Mutations in a nanobody designed against tellurite resistance protein TerB

The target is tellurite resistance protein TerB from Cytophagales, possibly a single domain of it: MLDFQKKKQLGILVKIAMVDDEFADEERATIAKISSRYGATPQELEEIINSPTINESLAPMTMVEKMNFMMDCMLVILADNMVTSSEEYFARQIAGKLGFRQEVIAFLIENKEVERDQMRELMIPYLIPGH

The starting nanobody, numbered sequentially along its chain rather than by an antibody scheme, is: QVQLVESGGGLVQAGGSLRLSCAASGSISSFLSMGWYRQAPGKQRELVAAIADSGRLVYADSVKGRFTLSRDNAKNTVYLQMNSLKPEDTAVYYCNVIDDDEYWGQGTQVTVSS

This is the structural model for those sequences.
């Protein structure tokens, strides 16, 4: 069962996947895996996919939660191993809202194979202090 | 809750050395990062050095080769050895710890005179 914060995060991931009005199989599979890690049922995920988009700001997040969410956004963007200029621009806006320097996006793209615990450590230089 | 106590700042001539220490009290069984930021007057706070739980070290380019960050896990303390100090290193230095939350010390002034 999803908590409120995880529902918001999952909704943003779905919005990312649908930015070009297509919900590709690779992106859907990636979101299904992430939603399972969040503890969502398949029905909860389908409700989020079919819900009207709400202009919601993210709930307050710890730094580790922001890092994890940024990495999940990148998993969706990189689901088919291709990144468009529109996706990269959108990712930079998300990074700014989460308190990361925009350069983190290029770093995450170039280092997509790095394990998550190690990636969090490598993201430390990209933090904007006090955000 | 974590409390951070910094010490070791002060006035030093260019080319000199200082050693900062930051002791963390409270429950720190694991963390993402411990380290130092600095803020000069009219500037934004910037990373100086950090050590991850794995032991991975990060240094700002401007301090590489001159500053050394180390950790004493038994005392939950990090040390910043600052050598070959320059007037540009003048700033308030803040200890920082990140676990699930972000914690800051109150800052210690370092002033490097020419």
């Amino acid at each position: 069962m999803l908590d409120f914060q995880k529902k918001k995060q999952l909704g943003i991931l779905v919005k990312i996947a649908m930015v070009d009005d297509e919900f590709a199989d690779e992106e859907r599979a990636t979101i299904a895996k992430i939603s399972s890690r969040y503890g969502a049922t398949p029905q909860e995920l389908e409700e989020i996919i079919n819900s009207p988009t709400i202009n919601e700001s993210l709930a307050p997040m710890t730094m580790v939660e922001k890092m994890n969410f940024m990495m999940d956004c990148m998993l969706v963007i990189l689901a088919d191993n291709m990144v468009t200029s529109s996706e990269e621009y959108f990712a930079r806006q998300i990074a700014g809202k989460l308190g990361f320097r925009q350069e983190v996006i290029a770093f995450l793209i170039e280092n997509k194979e790095v394990e998550r615990d190690q990636m969090r450590e490598l993201m430390i230089p990209y933090l904007i202090p006090g955000h | 809750q974590v409390q951070l106590v910094e010490s070791g700042g002060g006035l030093v001539q260019a080319g000199g050395s200082l050693r900062l220490s930051c002791a963390a009290s409270g429950s720190i069984s694991s963390f993402l990062s411990m380290g130092w930021y600095r803020q000069a007057p009219g500037k934004q706070r910037e990373l100086v050095a950090a050590i991850a739980d794995s032991g991975r070290l990060v240094y700002a380019d401007s301090v590489k080769g001159r500053f050394t960050l180390s950790r004493d896990n038994a005392k939950n303390t990090v040390y910043l050895q600052m050598n070959s100090l320059k007037p540009e290193d003048t700033a308030v230095y803040y200890c920082n710890v990140i676990d699930d939350d972000e914690y800051w010390g109150q800052g210690t002034q370092v002033t490097v005179s020419s």

All structures and outcomes here are computed predictions, and none has been tested experimentally.

The first mutation is L32->A, in the binder's CDR1, where the leucine packs against the target's helical residues M67, R120, E121 and I124. In the L32->A variant, the bond with the target is predicted to be far weaker than in the starting design, which remains the running best. No reliable bound pose emerges. A methyl group probably cannot fill the space that leucine occupies between the helices.

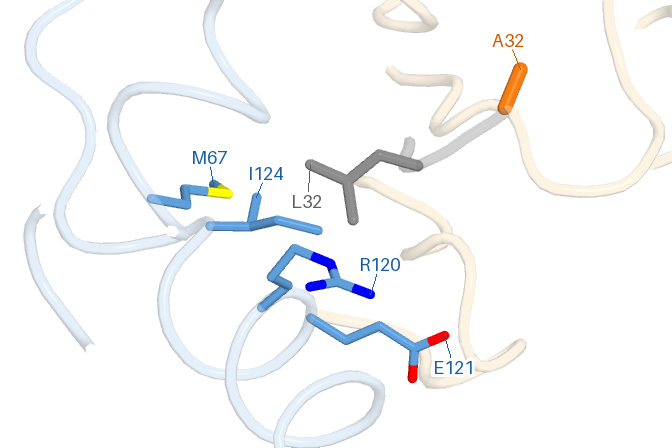
L32->A laid onto the earlier design's pose, with the old side chain in gray, the new one in orange, and target residues M67, R120, E121 and I124 in blue. Throughout, dashed lines are the polar contacts of just the one model drawn; only those that persist from model to model count as bonds in the text.

D53->T changes a CDR2 aspartate that only grazes the target's E121. With D53->T in place, the binder appears in the prediction to outbind the running best, and the mutation is carried forward. The backbone of T53 hydrogen-bonds to E121. Removing a negative charge beside that glutamate may let the loop settle closer.

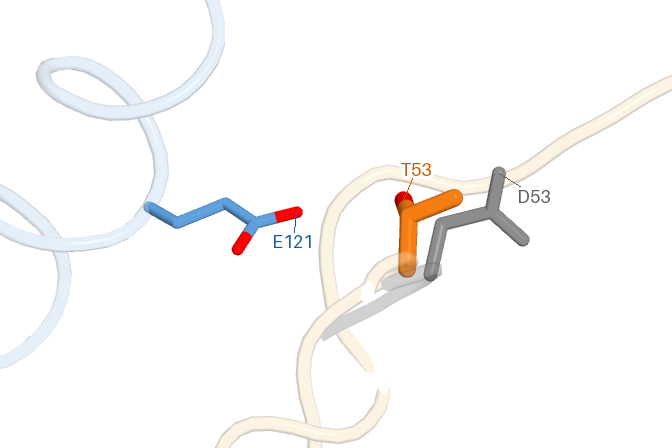
D53->T beside target residue E121.

A52->L enlarges a CDR2 alanine that rests against the target's E121. With this mutation the binder is expected to bind less strongly, so it is set aside. Leucine touches both E121 and I124, but the binder's R56 loses its salt bridge to E121 and its packing on target L122. The added bulk seems to displace more useful contacts than it supplies.

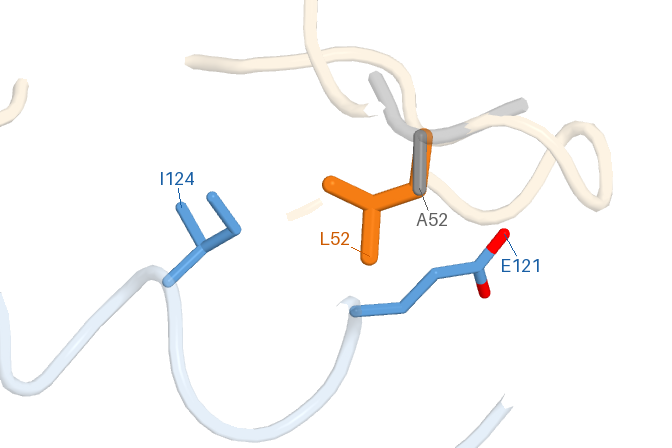
A52->L with target residues E121 and I124.

L32->I swaps the CDR1 leucine, now lying against target M67, R120 and E121, for its isomer. The binder with L32->I is predicted to underperform the running best. Isoleucine meets the target's V64 and I124 instead. It is just as hydrophobic but branches nearer the backbone, which suggests that shape matters here.

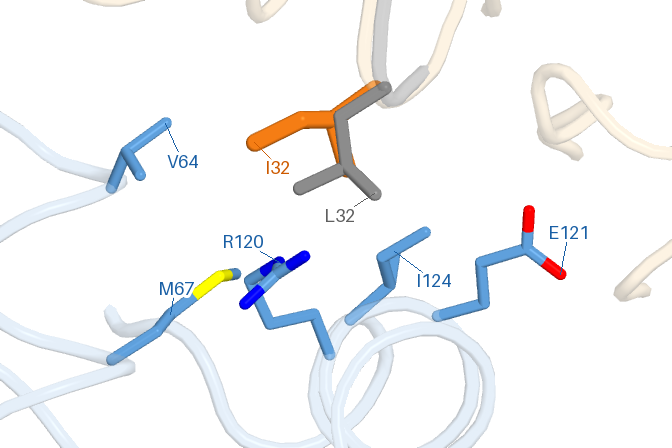
L32->I among target residues V64, M67, R120, E121 and I124.

S54->I replaces a CDR2 serine that hydrogen-bonds to the target's E121 through both its backbone and its hydroxyl. In this variant, the modelled bond with the target is far weaker than in the running best. Isoleucine merely leans on E121, and the salt bridge from the binder's R56 disappears too. The likely cost is a carboxylate deprived of polar partners and faced with a hydrocarbon.

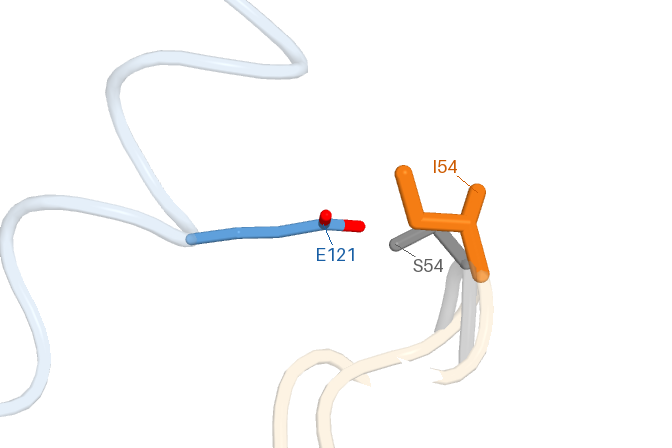
S54->I next to target residue E121.

E102->Y alters a CDR3 glutamate that packs against the target's M63. With E102->Y in place, the binder is predicted to outbind the running best, and it takes over that role, carrying T53 and Y102. Tyrosine keeps M63 and reaches L127 and P129 in a target loop. The binder's D101 gains a hydrogen bond to the M63 backbone, while its R45 leaves P129 and its I98 leaves M63. An aromatic ring plausibly suits this nonpolar patch better than a charged side chain does.

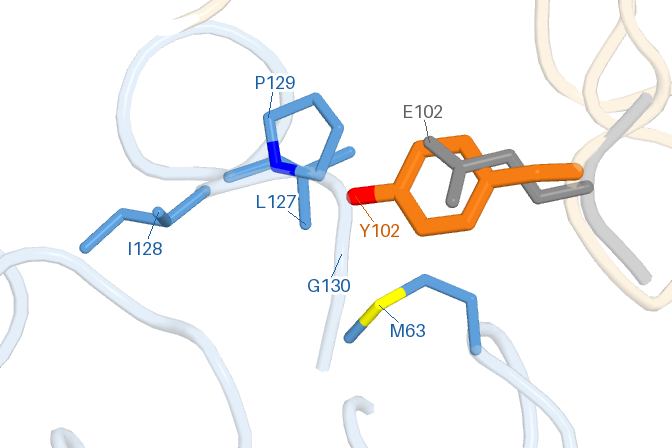
E102->Y with target residues M63, L127, I128, P129 and G130.

D100->E lengthens a CDR3 aspartate that packs on the target's T62, hydrogen-bonds to it through the binder's main chain, and pairs backbone to backbone with target M63 and V64. So mutated, the binder is expected to bind about as strongly, and D100 stays. Glutamate preserves the backbone bonds and adds a side-chain hydrogen bond to T62 and packing on V64. These additions bring no clear gain, perhaps because the main chain does most of the work.

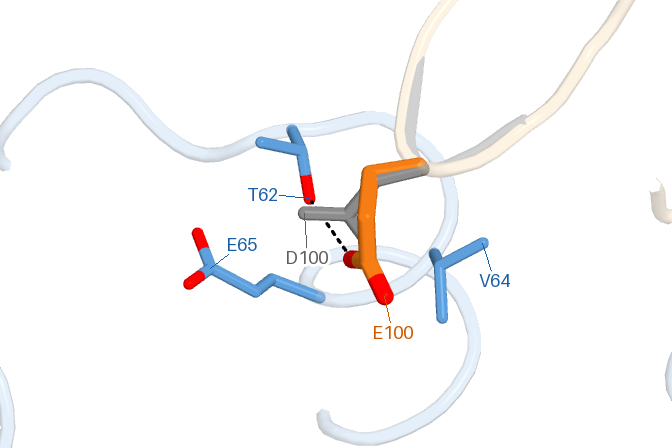
D100->E near target residues T62, V64 and E65.

D100->S shortens the same aspartate, which sits against target T62 with its backbone bonded to T62, M63 and V64. The binder with D100->S roughly matches the running best in predicted binding, and the aspartate is again retained. Serine gives up the packing on T62 but keeps the backbone bonds. Neither that packing nor the negative charge seems essential.

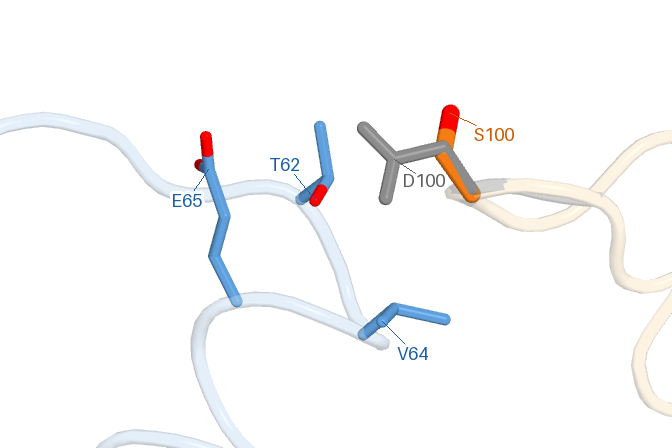
D100->S near target residues T62, V64 and E65.

A50->K puts a lysine in place of a CDR2 alanine that makes only slight contact with the target's I124. In the A50->K variant, the computed bond with the target is far weaker than in the running best. The prediction finds no dependable arrangement of the complex. There is probably little room for a long, charged side chain beside this hydrophobic target residue.

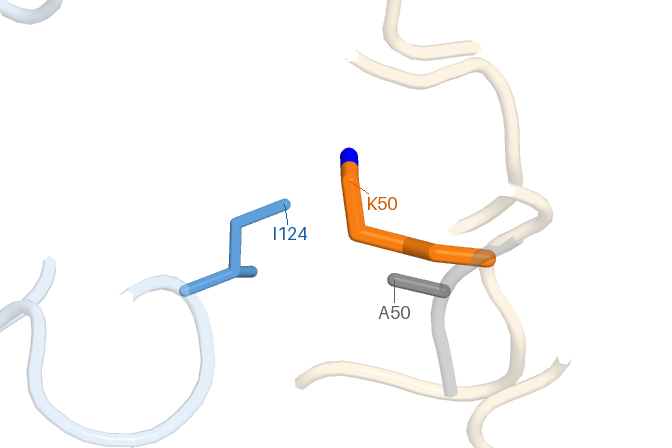
A50->K beside target residue I124.

S54->D changes the serine whose hydroxyl and backbone both bond to the target's E121. With S54->D in place, the binder appears in the model to fall far short of the running best. It has no convincing docked pose. Aspartate would set one negative charge against another and, like isoleucine, lacks the hydroxyl that donates a hydrogen bond to the glutamate.

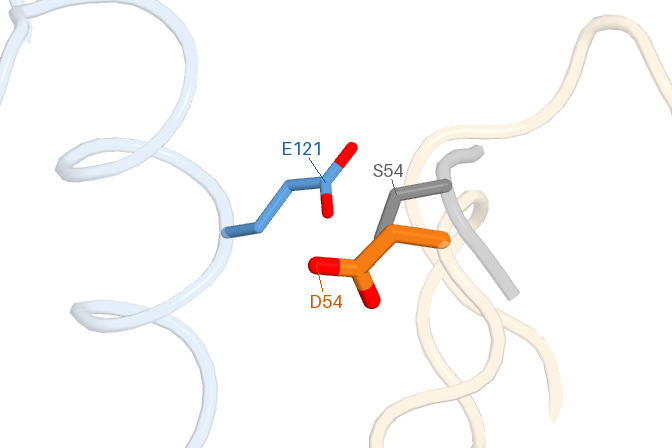
S54->D next to target residue E121.

S33->G removes the side chain of a CDR1 serine that brushes the target's I124. If the binder is mutated this way, it is predicted to bind much less strongly. Glycine makes no lasting target contact, and the interface shifts. The binder's L32 trades target E121 for V64, its R45 and I98 pick up P129 and I124 respectively, and its D100 loses the backbone pairing with M63 and V64. Serine may help hold the loops in position, which flexible glycine would do poorly.

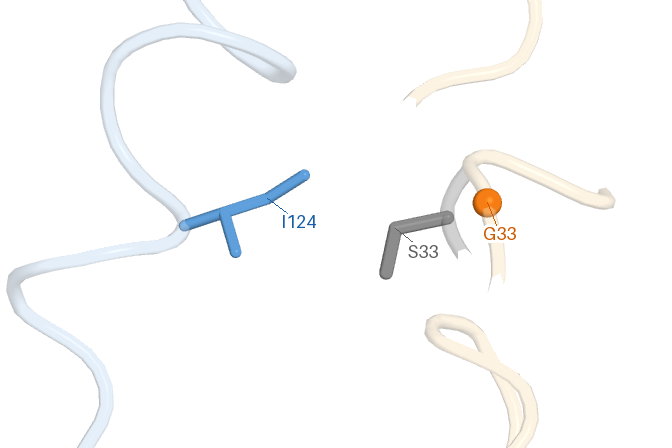
S33->G beside target residue I124.

D100->I places a hydrophobic residue where aspartate packs on target T62 and makes backbone bonds to T62, M63 and V64. The binder with D100->I is expected to underperform the running best. The backbone bonds survive and the T62 packing goes, just as with serine, so the contacts do not explain the difference. The position may prefer a polar side chain, or dislike branching next to the main chain.

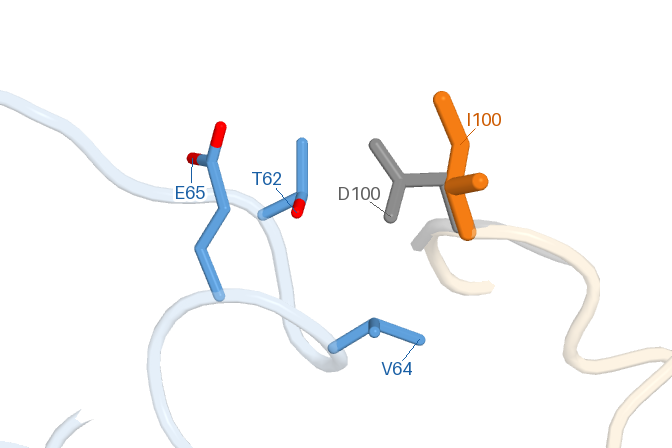
D100->I near target residues T62, V64 and E65.

L32->I is tried again, now with Y102 present and the leucine packed against target M67, R120, E121 and I124. In this variant, the bond with the target is predicted to be weaker than in the running best. Isoleucine lies against M63, V64 and I124. The binder's I98 regains target M63, but D100 loses its backbone bonds to T62 and V64, and D101 slips off T62. A poor fit in CDR1 seems to unsettle CDR3 as well.

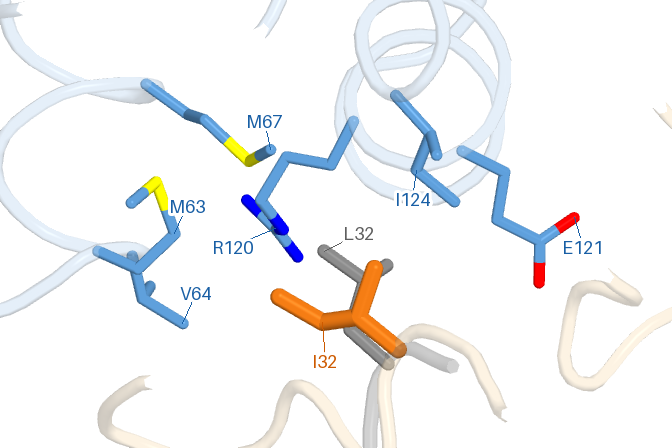
L32->I among target residues M63, V64, M67, R120, E121 and I124.

A52->R introduces a positive charge where the binder's alanine packs on the target's E121. With A52->R in place, the binder is modelled to bind far less well than the running best. Arginine presses against E121 and I124 without forming a salt bridge. The binder's L32 loses target R120 and E121, and framework Y37 loses P129. As with leucine, size is the likely problem, and an opposite charge does not make up for it.

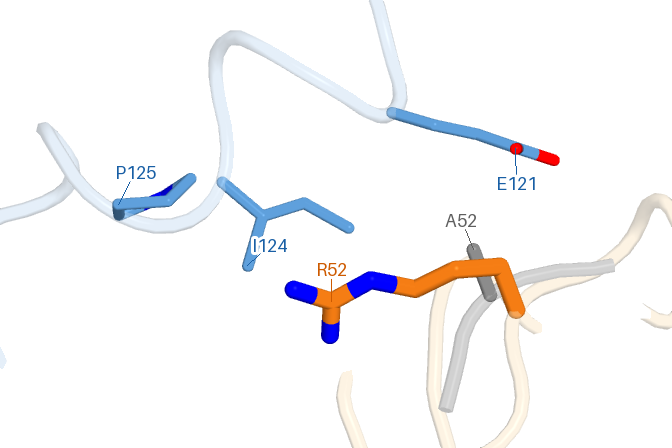
A52->R with target residues E121, I124 and P125.

A52->F gives the same alanine, tucked against target E121, an aromatic ring. This mutation is expected to make the binder hold the target much less strongly. Phenylalanine also touches E121 and I124, while the binder's L32 comes away from R120 and E121 and its V58 from target P125. Each larger residue tried here reaches I124 at the expense of neighbouring contacts, suggesting a gap suited to something as small as alanine.

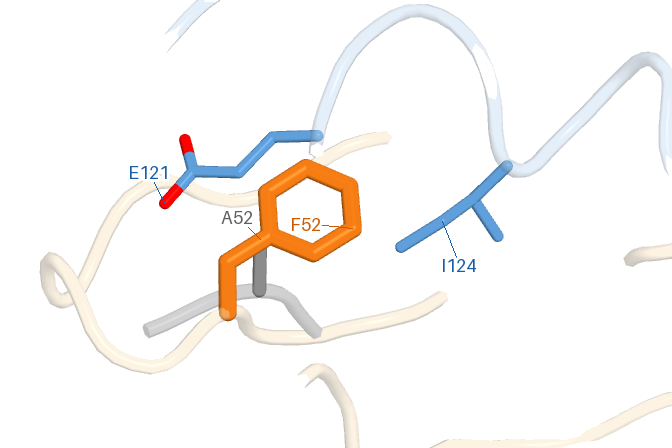
A52->F with target residues E121 and I124.

L32->T puts a smaller, polar residue in place of the leucine that meets target M67, R120, E121 and I124. The binder with L32->T is predicted to fall well below the running best. Threonine retains only M67 and I124. The binder's R56 gains contact with target Q118, but D101 loses its hydrogen bond to the M63 backbone. Taken with alanine and isoleucine, this points to a site that needs leucine's reach and shape as well as its nonpolar surface.

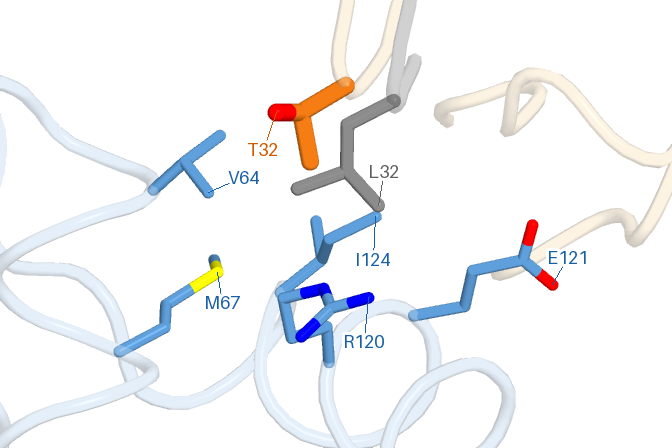
L32->T among target residues V64, M67, R120, E121 and I124.

S33->L enlarges the CDR1 serine that lightly touches the target's I124. In the S33->L variant, the computed bond with the target is weaker than in the running best. Leucine packs on I124, but the binder's Y102 loses target L127. Since glycine also does poorly, the position seems to favor a side chain that is present but small.

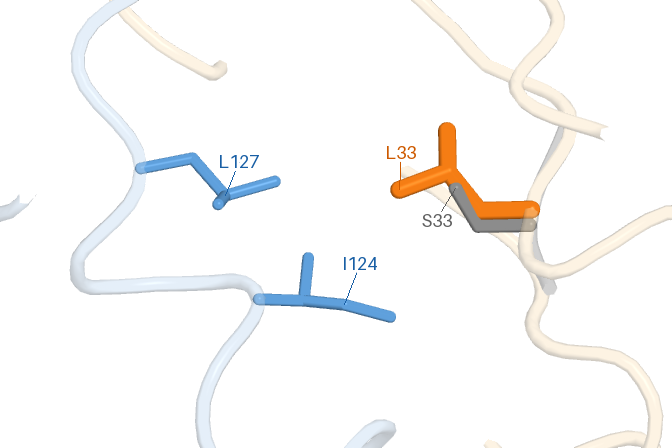
S33->L with target residues I124 and L127.

D99->V replaces a CDR3 aspartate that only skims the target's V64. With D99->V in place, the binder is predicted to outbind the running best, and the mutation is kept. Valine touches V64 just as lightly, so the contacts do not account for the gain. Shedding a charge near a hydrophobic residue, or steadying the loop just before D100, might contribute.

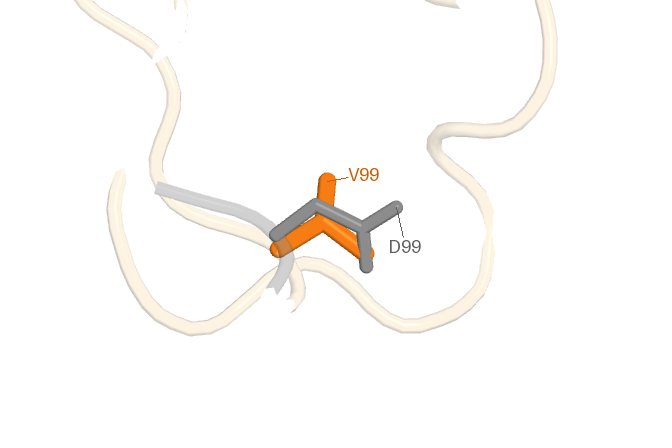
D99->V, with no target residue close enough to be drawn.

The best design overall combines D53->T, E102->Y and D99->V. It has a confidently modelled interface and is predicted to bind far better than the starting nanobody. Its sequence is: QVQLVESGGGLVQAGGSLRLSCAASGSISSFLSMGWYRQAPGKQRELVAAIATSGRLVYADSVKGRFTLSRDNAKNTVYLQMNSLKPEDTAVYYCNVIVDDYYWGQGTQVTVSS

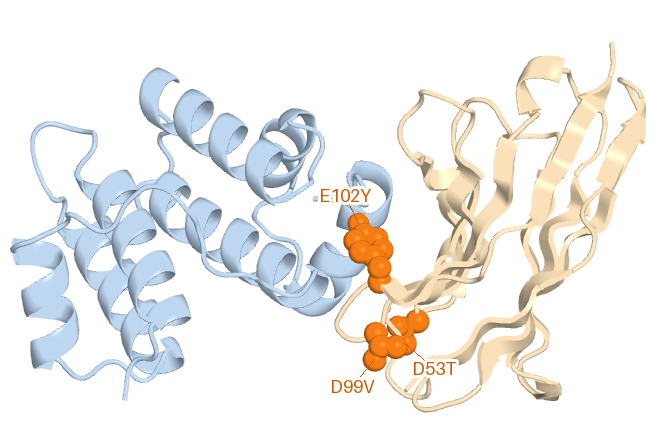
The whole final complex, with the target in pale blue, the binder in pale orange, and the side chains that differ from the start as orange spheres.

Against this target, the predictions favor a binder that surrounds E121 with suitable polar partners: a serine hydroxyl at binder position 54 and a salt bridge from R56. Acidic or hydrophobic replacements at 54 fare badly. Threonine is preferred to aspartate at 53, although its backbone bond to E121 is not evident in the final model. Close by, leucine at binder position 32 fits against target M67, R120 and E121 better than any substitute tried.

The binder positions facing target E121 and I124 appear to have little spare room. The predictions favor alanine at 50 and 52 and serine at 33, and argue against lysine at 50, bulk at 52, and either glycine or leucine at 33.

In CDR3, they favor keeping the backbone of position 100 bonded to target T62, M63 and V64, with a polar side chain such as aspartate, glutamate or serine rather than isoleucine, and with D101 bonding to the M63 backbone. Valine is preferred to aspartate at 99, and tyrosine at 102 covers the nonpolar patch of target M63, L127 and P129. The binder's Y37 and W104 also rest on P129, and its V58 on P125, though these positions are untested. Above all, the predictions discourage added bulk that wins a local contact while displacing those around it.